The target is a Pseudomonas aeruginosa toxin of the YafQ family, from a type II toxin-antitoxin system: MNREAVLHEQFKRELHNEKQAGRDLTKLKQAMQILSQGGVLPFEYCDGPLVSGQGSHTCVVGIGLHLIYKVDVEMGWVVFARLGSSSIFE

The starting design was an 83-residue minibinder: SNVKMVNVIYGDIVAVAKGDRVAIKVTSSKGEEALIMISLEDLEKLYEELKKLEEEEDSELIRLAVKGAELLMKAIKKAEEQQ

Predicted complex (target, then binder):
Amino acid sequence: MNREAVLHEQFKRELHNEKQAGRDLTKLKQAMQILSQGGVLPFEYCDGPLVSGQGSHTCVVGIGLHLIYKVDVEMGWVVFARLGSSSIFE
Amino acid sequence: SNVKMVNVIYGDIVAVAKGDRVAIKVTSSKGEEALIMISLEDLEKLYEELKKLEEEEDSELIRLAVKGAELLMKAIKKAEEQQ
């Protein structure tokens, strides 16, 4: 049901950068809330597995804005790993 | 038709097929966004229509949408061959 949210240090820095840029983070906050409640993201988030990420997922949480997260079922965590433009996939 | 889960991430293109649904989301270099959500059975028709539109208009979003549909169809075909 509920998962504990774990914020990677890189995600924290990237989130800070997006806030400083004045980005609309409404969809990000909603996605994080849904995921922390053990929910499934709506289809418009384009949620899917990241092939090289060993169970990581990616979704779109704003205009050109991508979130990488991973659910750790055994620990009951959702780990927020990256936030940024498509460059985070390079 | 129906697919378990196929997704494509290619720069400014994100495309997903799951069950009988497709989403293609593209972002232009100018920060413009387009989202296409259709049934899986309409994907080939969408692709052909977008290619016609690409020939008629000089639009980055249309070019990205054409590429997204193409990549998704290729990924679906590859996933079916592994069954």
């Amino acid at each position: 049901m509920n998962r504990e949210a774990v914020l990677h240090e890189q995600f924290k820095r990237e989130l800070h950068n997006e806030k400083q840029a004045g980005r609309d983070l409404t969809k990000l906050k909603q996605a994080m809330q849904i995921l922390s409640q053990g929910g499934v993201l709506p289809f418009e988030y384009c949620d899917g597995p990241l092939v090289s990420g060993q169970g990581s997922h990616t979704c779109v949480v704003g205009i050109g804005l991508h979130l990488i997260y991973k659910v750790d079922v055994e620990m009951g965590w959702v780990v927020f790993a990256r936030l940024g433009s498509s460059s985070i996939f390079e | 038709s129906n697919v378990k889960m196929v997704n494509v991430i290619y720069g400014d293109i994100v495309a997903v097929a799951k069950g009988d649904r497709v989403a293609i989301k593209v972002t232009s270099s100018k920060g413009e966004e387009a989202l296409i959500m259709i049934s899986l059975e309409d994907l080939e028709k969408l692709y052909e229509e977008l290619k016609k539109l690409e020939e008629e208009e000089d639009s980055e979003l249309i070019r990205l949408a054409v590429k997204g549909a193409e990549l998704l169809m290729k990924a679906i075909k590859k996933a079916e061959e592994q069954q």

The binder laid four strands across the toxin. One side of the site was formed by the target's helical Phe43 and Glu44 and the loop from Cys46 to Leu50. Strand residues Thr58 and Val60, the loop at Ile63 and Gly64, and helical Ser86 and Phe89 made up most of the rest. All structures and binding changes here were computed, and none was measured.

## Candidate 1: Asp12Tyr

Under Asp12Tyr, predicted affinity fell sharply. The binder's Asp12 sat in a loop and only grazed the target's Ser86, yet with tyrosine there the complex could not be modelled reliably. So light a contact did not explain so large a loss.

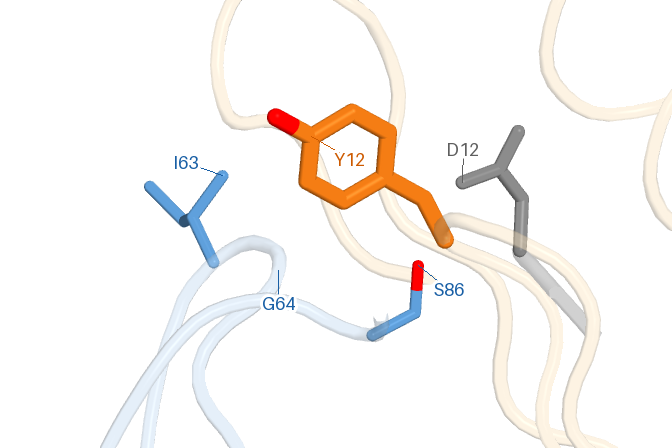
Asp12Tyr near Ile63, Gly64 and Ser86, with the old side chain gray, the new one orange and target residues blue. Throughout, dashed lines are the polar contacts of just the one model drawn; the text goes by what most predictions agree on, which may be fewer bonds.

## Candidate 2: Leu35Ile

After Leu35Ile, predicted binding was reduced. Leucine, on the binder's fourth strand, had brushed the target's Glu44 and Cys46, while isoleucine brushed only Glu44. The binder's Thr27 also lost touch with Gly64. Moving the branch closer to the backbone may have altered how the sheet sat.

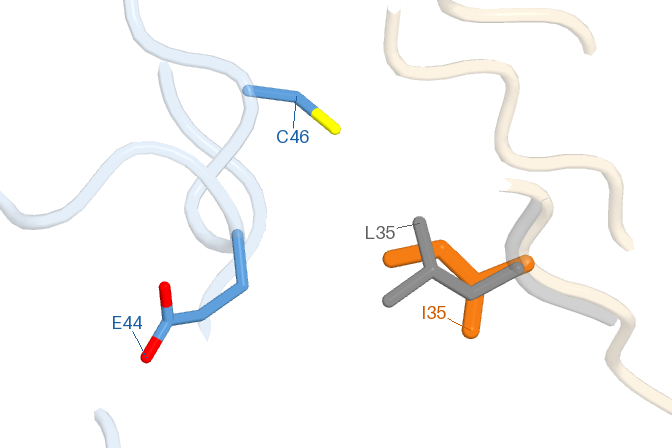
Leu35Ile beside the target's Glu44 and Cys46.

## Candidate 3: Ile9Leu

Computed binding for Ile9Leu came out stronger than for the starting design, and this became the working design. Both side chains, on the binder's first strand, lay against the target's Thr58 and Phe89, and the binder's Val14 now also reached Cys46. Leucine branches farther out, which presumably suited this largely nonpolar patch.

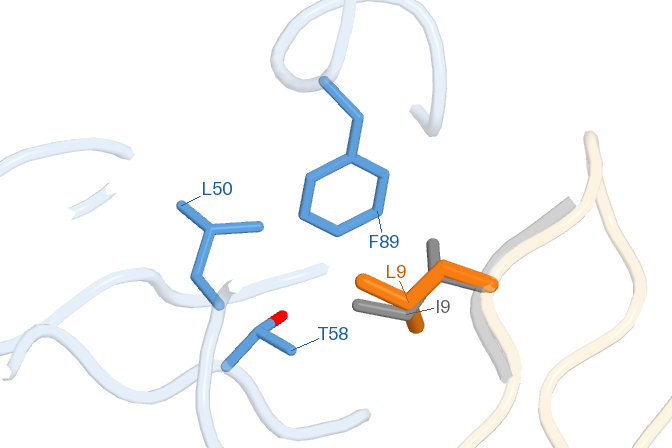
Ile9Leu with the target's Leu50, Thr58 and Phe89.

## Candidate 4: Asp12Ser

The Asp12Ser variant was predicted to bind far worse. Aspartate's light touch on the target's Ser86 gave way to a complex with no dependable placement. Serine is small and polar, so bulk alone could not account for the losses at this position.

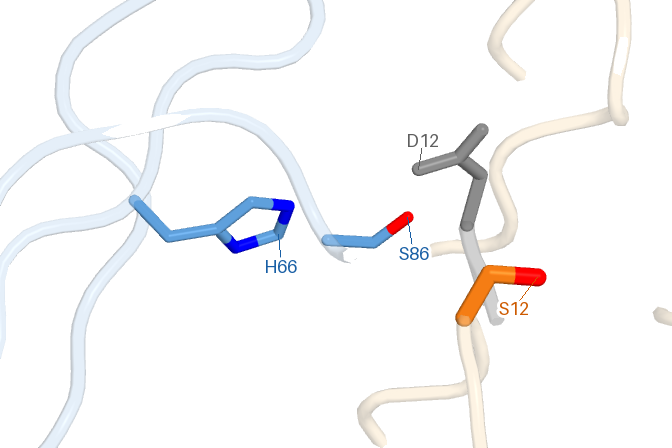
Asp12Ser near the target's His66 and Ser86.

## Candidate 5: Asn7His

With Asn7His, predicted affinity rose, and the swap joined Leu9 in the working design. Asparagine, on the first strand, had rested on the target's Gly48 and hydrogen-bonded to the backbone of Pro49. Histidine kept Gly48 but bonded to the backbone of Cys46, while the binder's Val14 lost its Cys46 contact. A flat, polar ring plausibly suits a glycine loop, where the main chain is exposed.

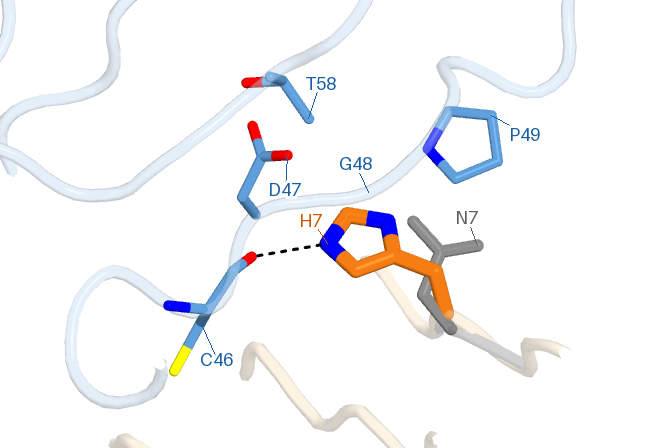
Asn7His along the target's loop from Cys46 to Pro49.

## Candidate 6: Glu33Ala

Modelled binding weakened after Glu33Ala. Alanine, on the fourth strand, still met the target's Ile63, as glutamate had, but the binder's Lys25 lost its hydrogen bond to the Glu44 backbone. The longer, acidic side chain may have covered Ile63 better or offset nearby positive charge.

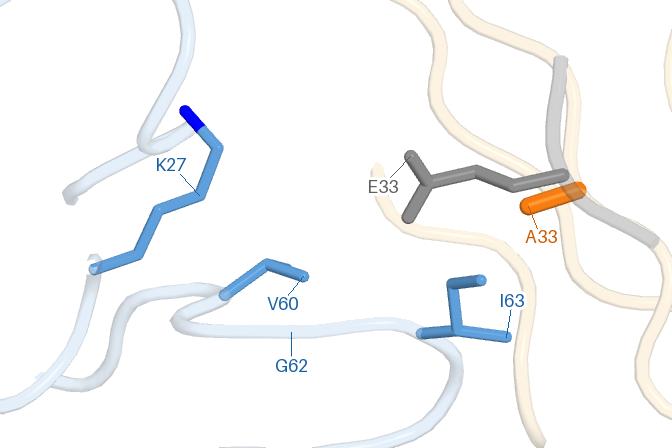
Glu33Ala with the target's Lys27, Val60, Gly62 and Ile63.

## Candidate 7: Lys25Arg

Lys25Arg appeared stronger than the working design in the prediction and was carried forward with His7 and Leu9. Lysine, on the third strand, had lain against the target's Val60 and bonded to the Glu44 backbone, but its charge sat close to the target's Lys27. Arginine kept the useful contacts without that close approach, although the binder's Met37 let go of Phe43. Since arginine is also positive, the benefit probably came from placing and spreading the charge differently.

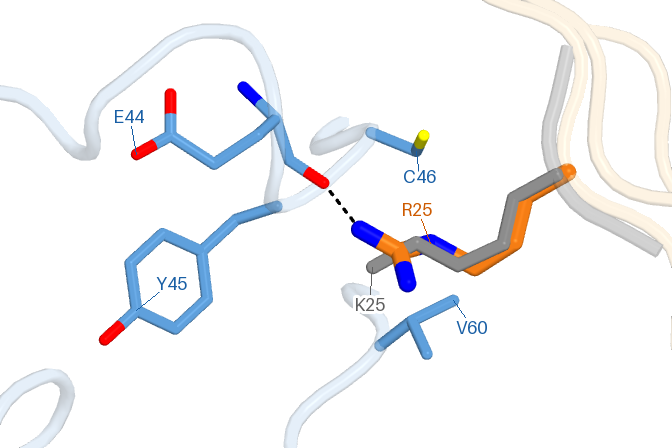
Lys25Arg with the target's Glu44, Tyr45, Cys46 and Val60.

## Candidate 8: Leu9Glu

The Leu9Glu variant was expected to bind much more weakly. Glutamate kept leucine's contact with the target's Phe89 but lost Thr58, and the binder's Met37 regained Phe43. Pressing a carboxylate against a nonpolar surface likely cost it water and offered no partner in return.

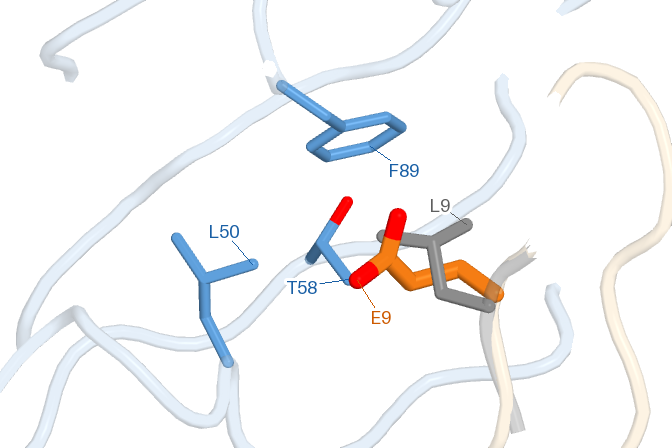
Leu9Glu with the target's Leu50, Thr58 and Phe89.

## Candidate 9: Glu33Ala

Under Glu33Ala, now alongside Arg25, predicted affinity went down again. The contact with the target's Ile63 survived, and the binder's Arg25 added one with Cys46. No hydrogen bond was lost this time, which pointed to glutamate's own length or charge as the common factor.

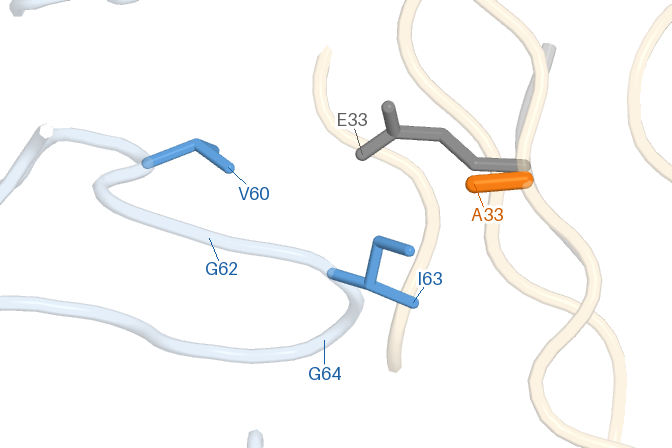
Glu33Ala beside the target's Val60, Gly62, Ile63 and Gly64.

## Candidate 10: Leu35Asp

Computed binding was reduced after Leu35Asp. Where leucine had skimmed the target's Glu44 and Cys46, aspartate made no lasting contact. The binder's Met5 came off Pro49, while its Met37 picked up Phe43. An acid near Glu44 may be unwelcome, but isoleucine had also lost ground, suggesting that leucine's shape mattered.

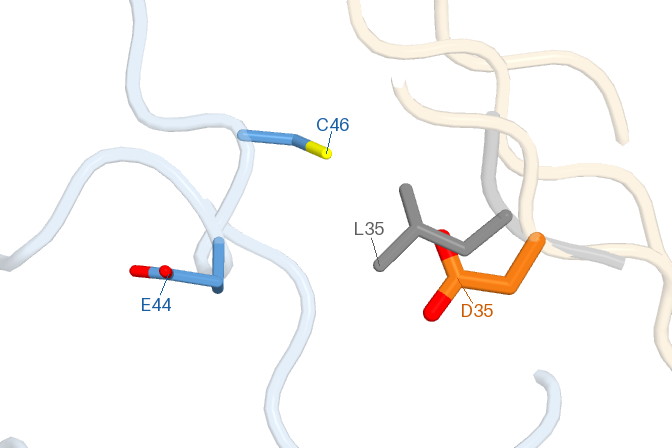
Leu35Asp beside the target's Glu44 and Cys46.

## Candidate 11: Asp12Met

Predicted binding for Asp12Met was far below that of the working design, in which Asp12 by now hydrogen-bonded to the target's Ser86. Methionine is a poor substitute for a carboxylate in such a bond, and no trustworthy arrangement of the complex emerged.

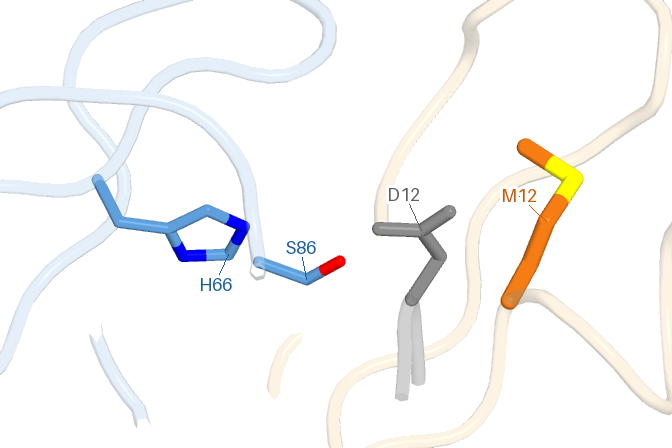
Asp12Met near the target's His66 and Ser86.

## Candidate 12: Leu9Tyr

The Leu9Tyr variant bound worse in the model. Tyrosine kept the target's Thr58 and Phe89, reached Leu50 and Val51, and hydrogen-bonded to the Val51 backbone. The binder's His7 also gained a bond to the Pro49 backbone, and its Leu35 settled against Glu44. These richer contacts did not explain the decline, though the ring may have fitted only with some strain.

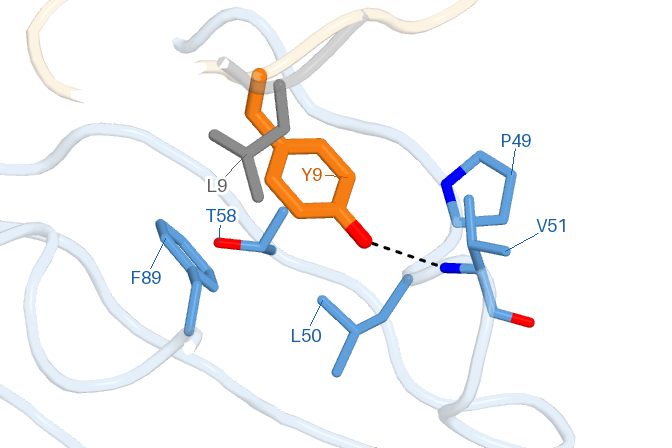
Leu9Tyr among the target's Pro49, Leu50, Val51, Thr58 and Phe89.

## Candidate 13: Val14Ala

With Val14Ala, predicted affinity dropped steeply. Valine, on the second strand, had sat against the target's Val60, whereas alanine only just reached Val60 and Cys46. Gains from the binder's His7 to the Pro49 backbone and from its Met37 to Phe43 did not compensate. Removing the methyl groups probably left a gap in the hydrophobic packing.

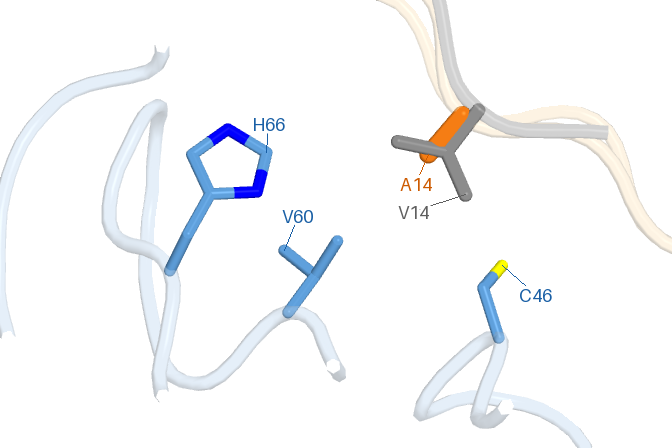
Val14Ala with the target's Cys46, Val60 and His66.

## Candidate 14: Met37Ile

After Met37Ile, predicted binding was essentially unchanged, and methionine stayed. It had lain against the target's Glu44 from the fourth strand, and isoleucine touched Phe43 as well. Either hydrophobic side chain apparently served.

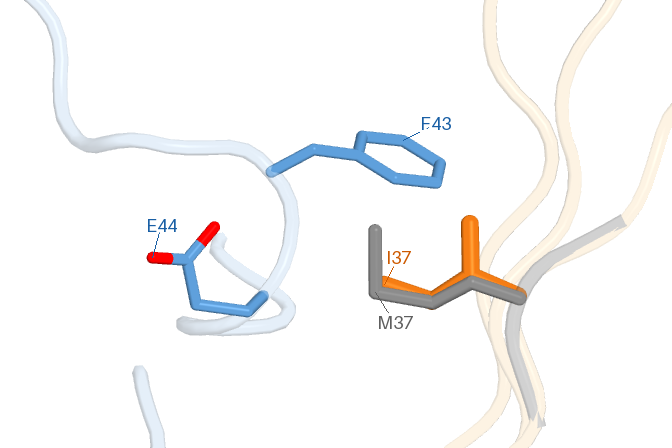
Met37Ile against the target's Phe43 and Glu44.

## Candidate 15: Gly31Ala

Computed binding for Gly31Ala was about level with the working design, which kept glycine. Both residues, on the fourth strand, merely skirted the target's Ile63, so the added methyl seemed to find neither a clash nor a use.

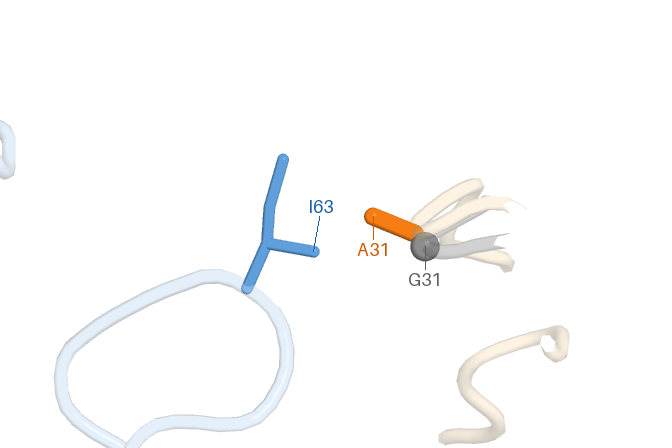
Gly31Ala near the target's Ile63.

## Candidate 16: Thr27Ser

The Thr27Ser variant was predicted to bind about equally and was not adopted. Threonine, on the third strand, had rested on the target's Gly64, while serine lightly touched Ile63 and Gly64. The methyl group apparently contributed little.

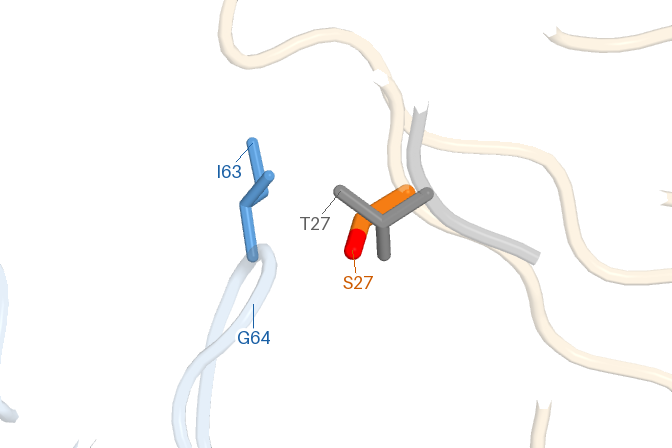
Thr27Ser beside the target's Ile63 and Gly64.

## Candidate 17: Asp12Leu

Under Asp12Leu, predicted affinity fell a long way. Leucine could not make aspartate's hydrogen bond to the target's Ser86, and the binder's position again became uncertain. It is close to aspartate in shape, so the carboxylate itself seemed to matter, whether for binding or for holding the loop.

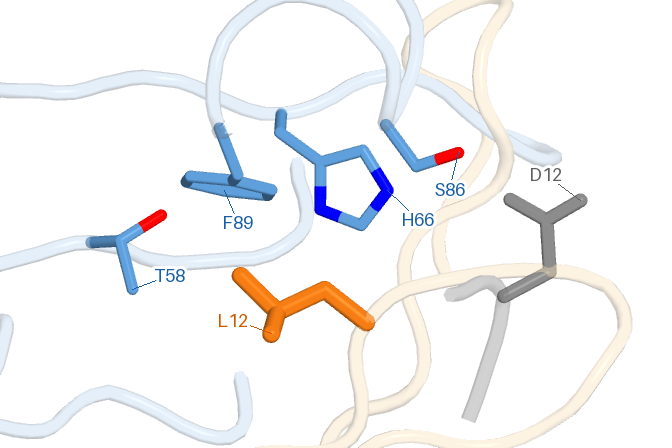
Asp12Leu laid onto the earlier design's pose, with the target's Thr58, His66, Ser86 and Phe89.

## Candidate 18: Ala23Val

Modelled binding declined after Ala23Val. Alanine, on the third strand, had sat against the target's Phe43. Valine added Cys46, as did the binder's Arg25, but its Met5 lost Pro49. Extra bulk here may have nudged the sheet out of place.

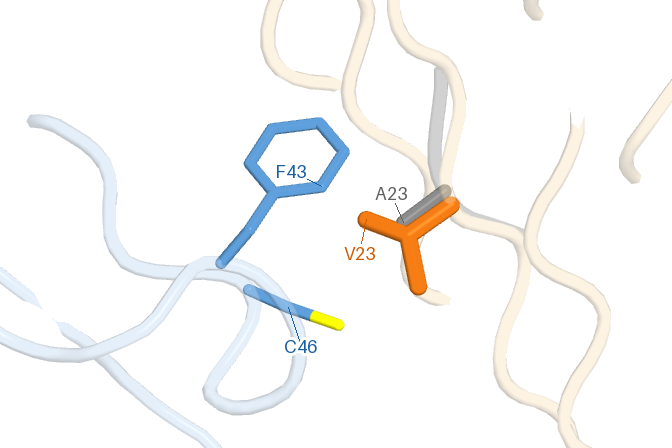
Ala23Val against the target's Phe43 and Cys46.

## Candidate 19: Ala23Phe

Predicted binding for Ala23Phe was much weaker than for the working design. The ring extended alanine's contact with the target's Phe43 to Glu44 and Cys46. The binder's Arg25 gained Cys46, its Met37 shifted from Glu44 to Phe43, and its Met5 again left Pro49. The penalty grew with side-chain size, as it would in a tight space.

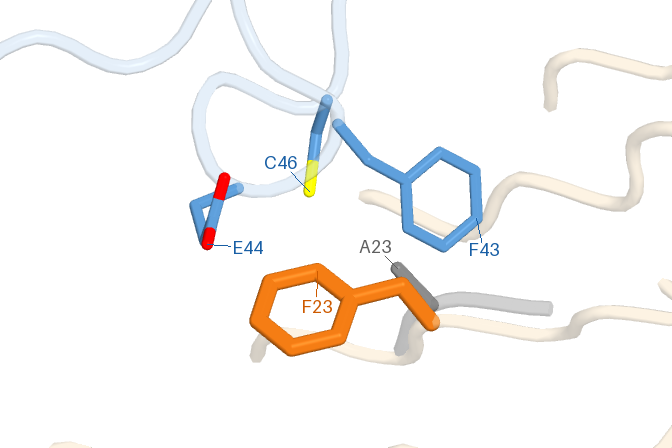
Ala23Phe against the target's Phe43, Glu44 and Cys46.

## The final design

The best design carried Asn7His, Ile9Leu and Lys25Arg. It was predicted to bind far better than the start, with a confidently modelled interface.

Final sequence: SNVKMVHVLYGDIVAVAKGDRVAIRVTSSKGEEALIMISLEDLEKLYEELKKLEEEEDSELIRLAVKGAELLMKAIKKAEEQQ

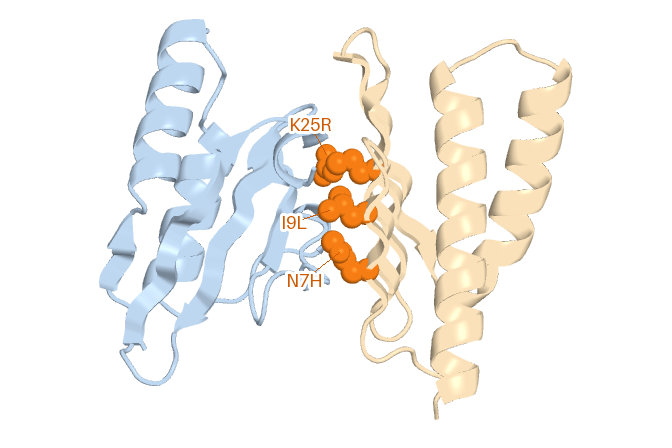
The final complex, with the target pale blue, the binder pale orange and the side chains that differ from the start as orange spheres.

## What this target wants

The predictions favored a closely fitted hydrophobic face, with binder Leu9 against the target's Thr58 and Phe89, Val14 against Val60, and a small Ala23 against Phe43. Around it they favored polar groups that reach the target's main chain, with His7 bonding to Cys46 and Arg25 to Glu44. Binder Asp12, opposite Ser86, accepted none of the replacements tried, and Glu33 and Leu35 were also best left alone. Positions 27, 31 and 37 tolerated conservative swaps. Binder Met5 on Pro49, and Val16 and Arg21 on Phe43, completed the interface but were never varied.

The models disfavored an acid at binder position 9 or 35, an aromatic ring at 9, shortening to alanine at 14 or 33, and added bulk at 23. Extra contacts were a poor guide to predicted affinity, and the gains all came from modest changes to side chains that already touched the target.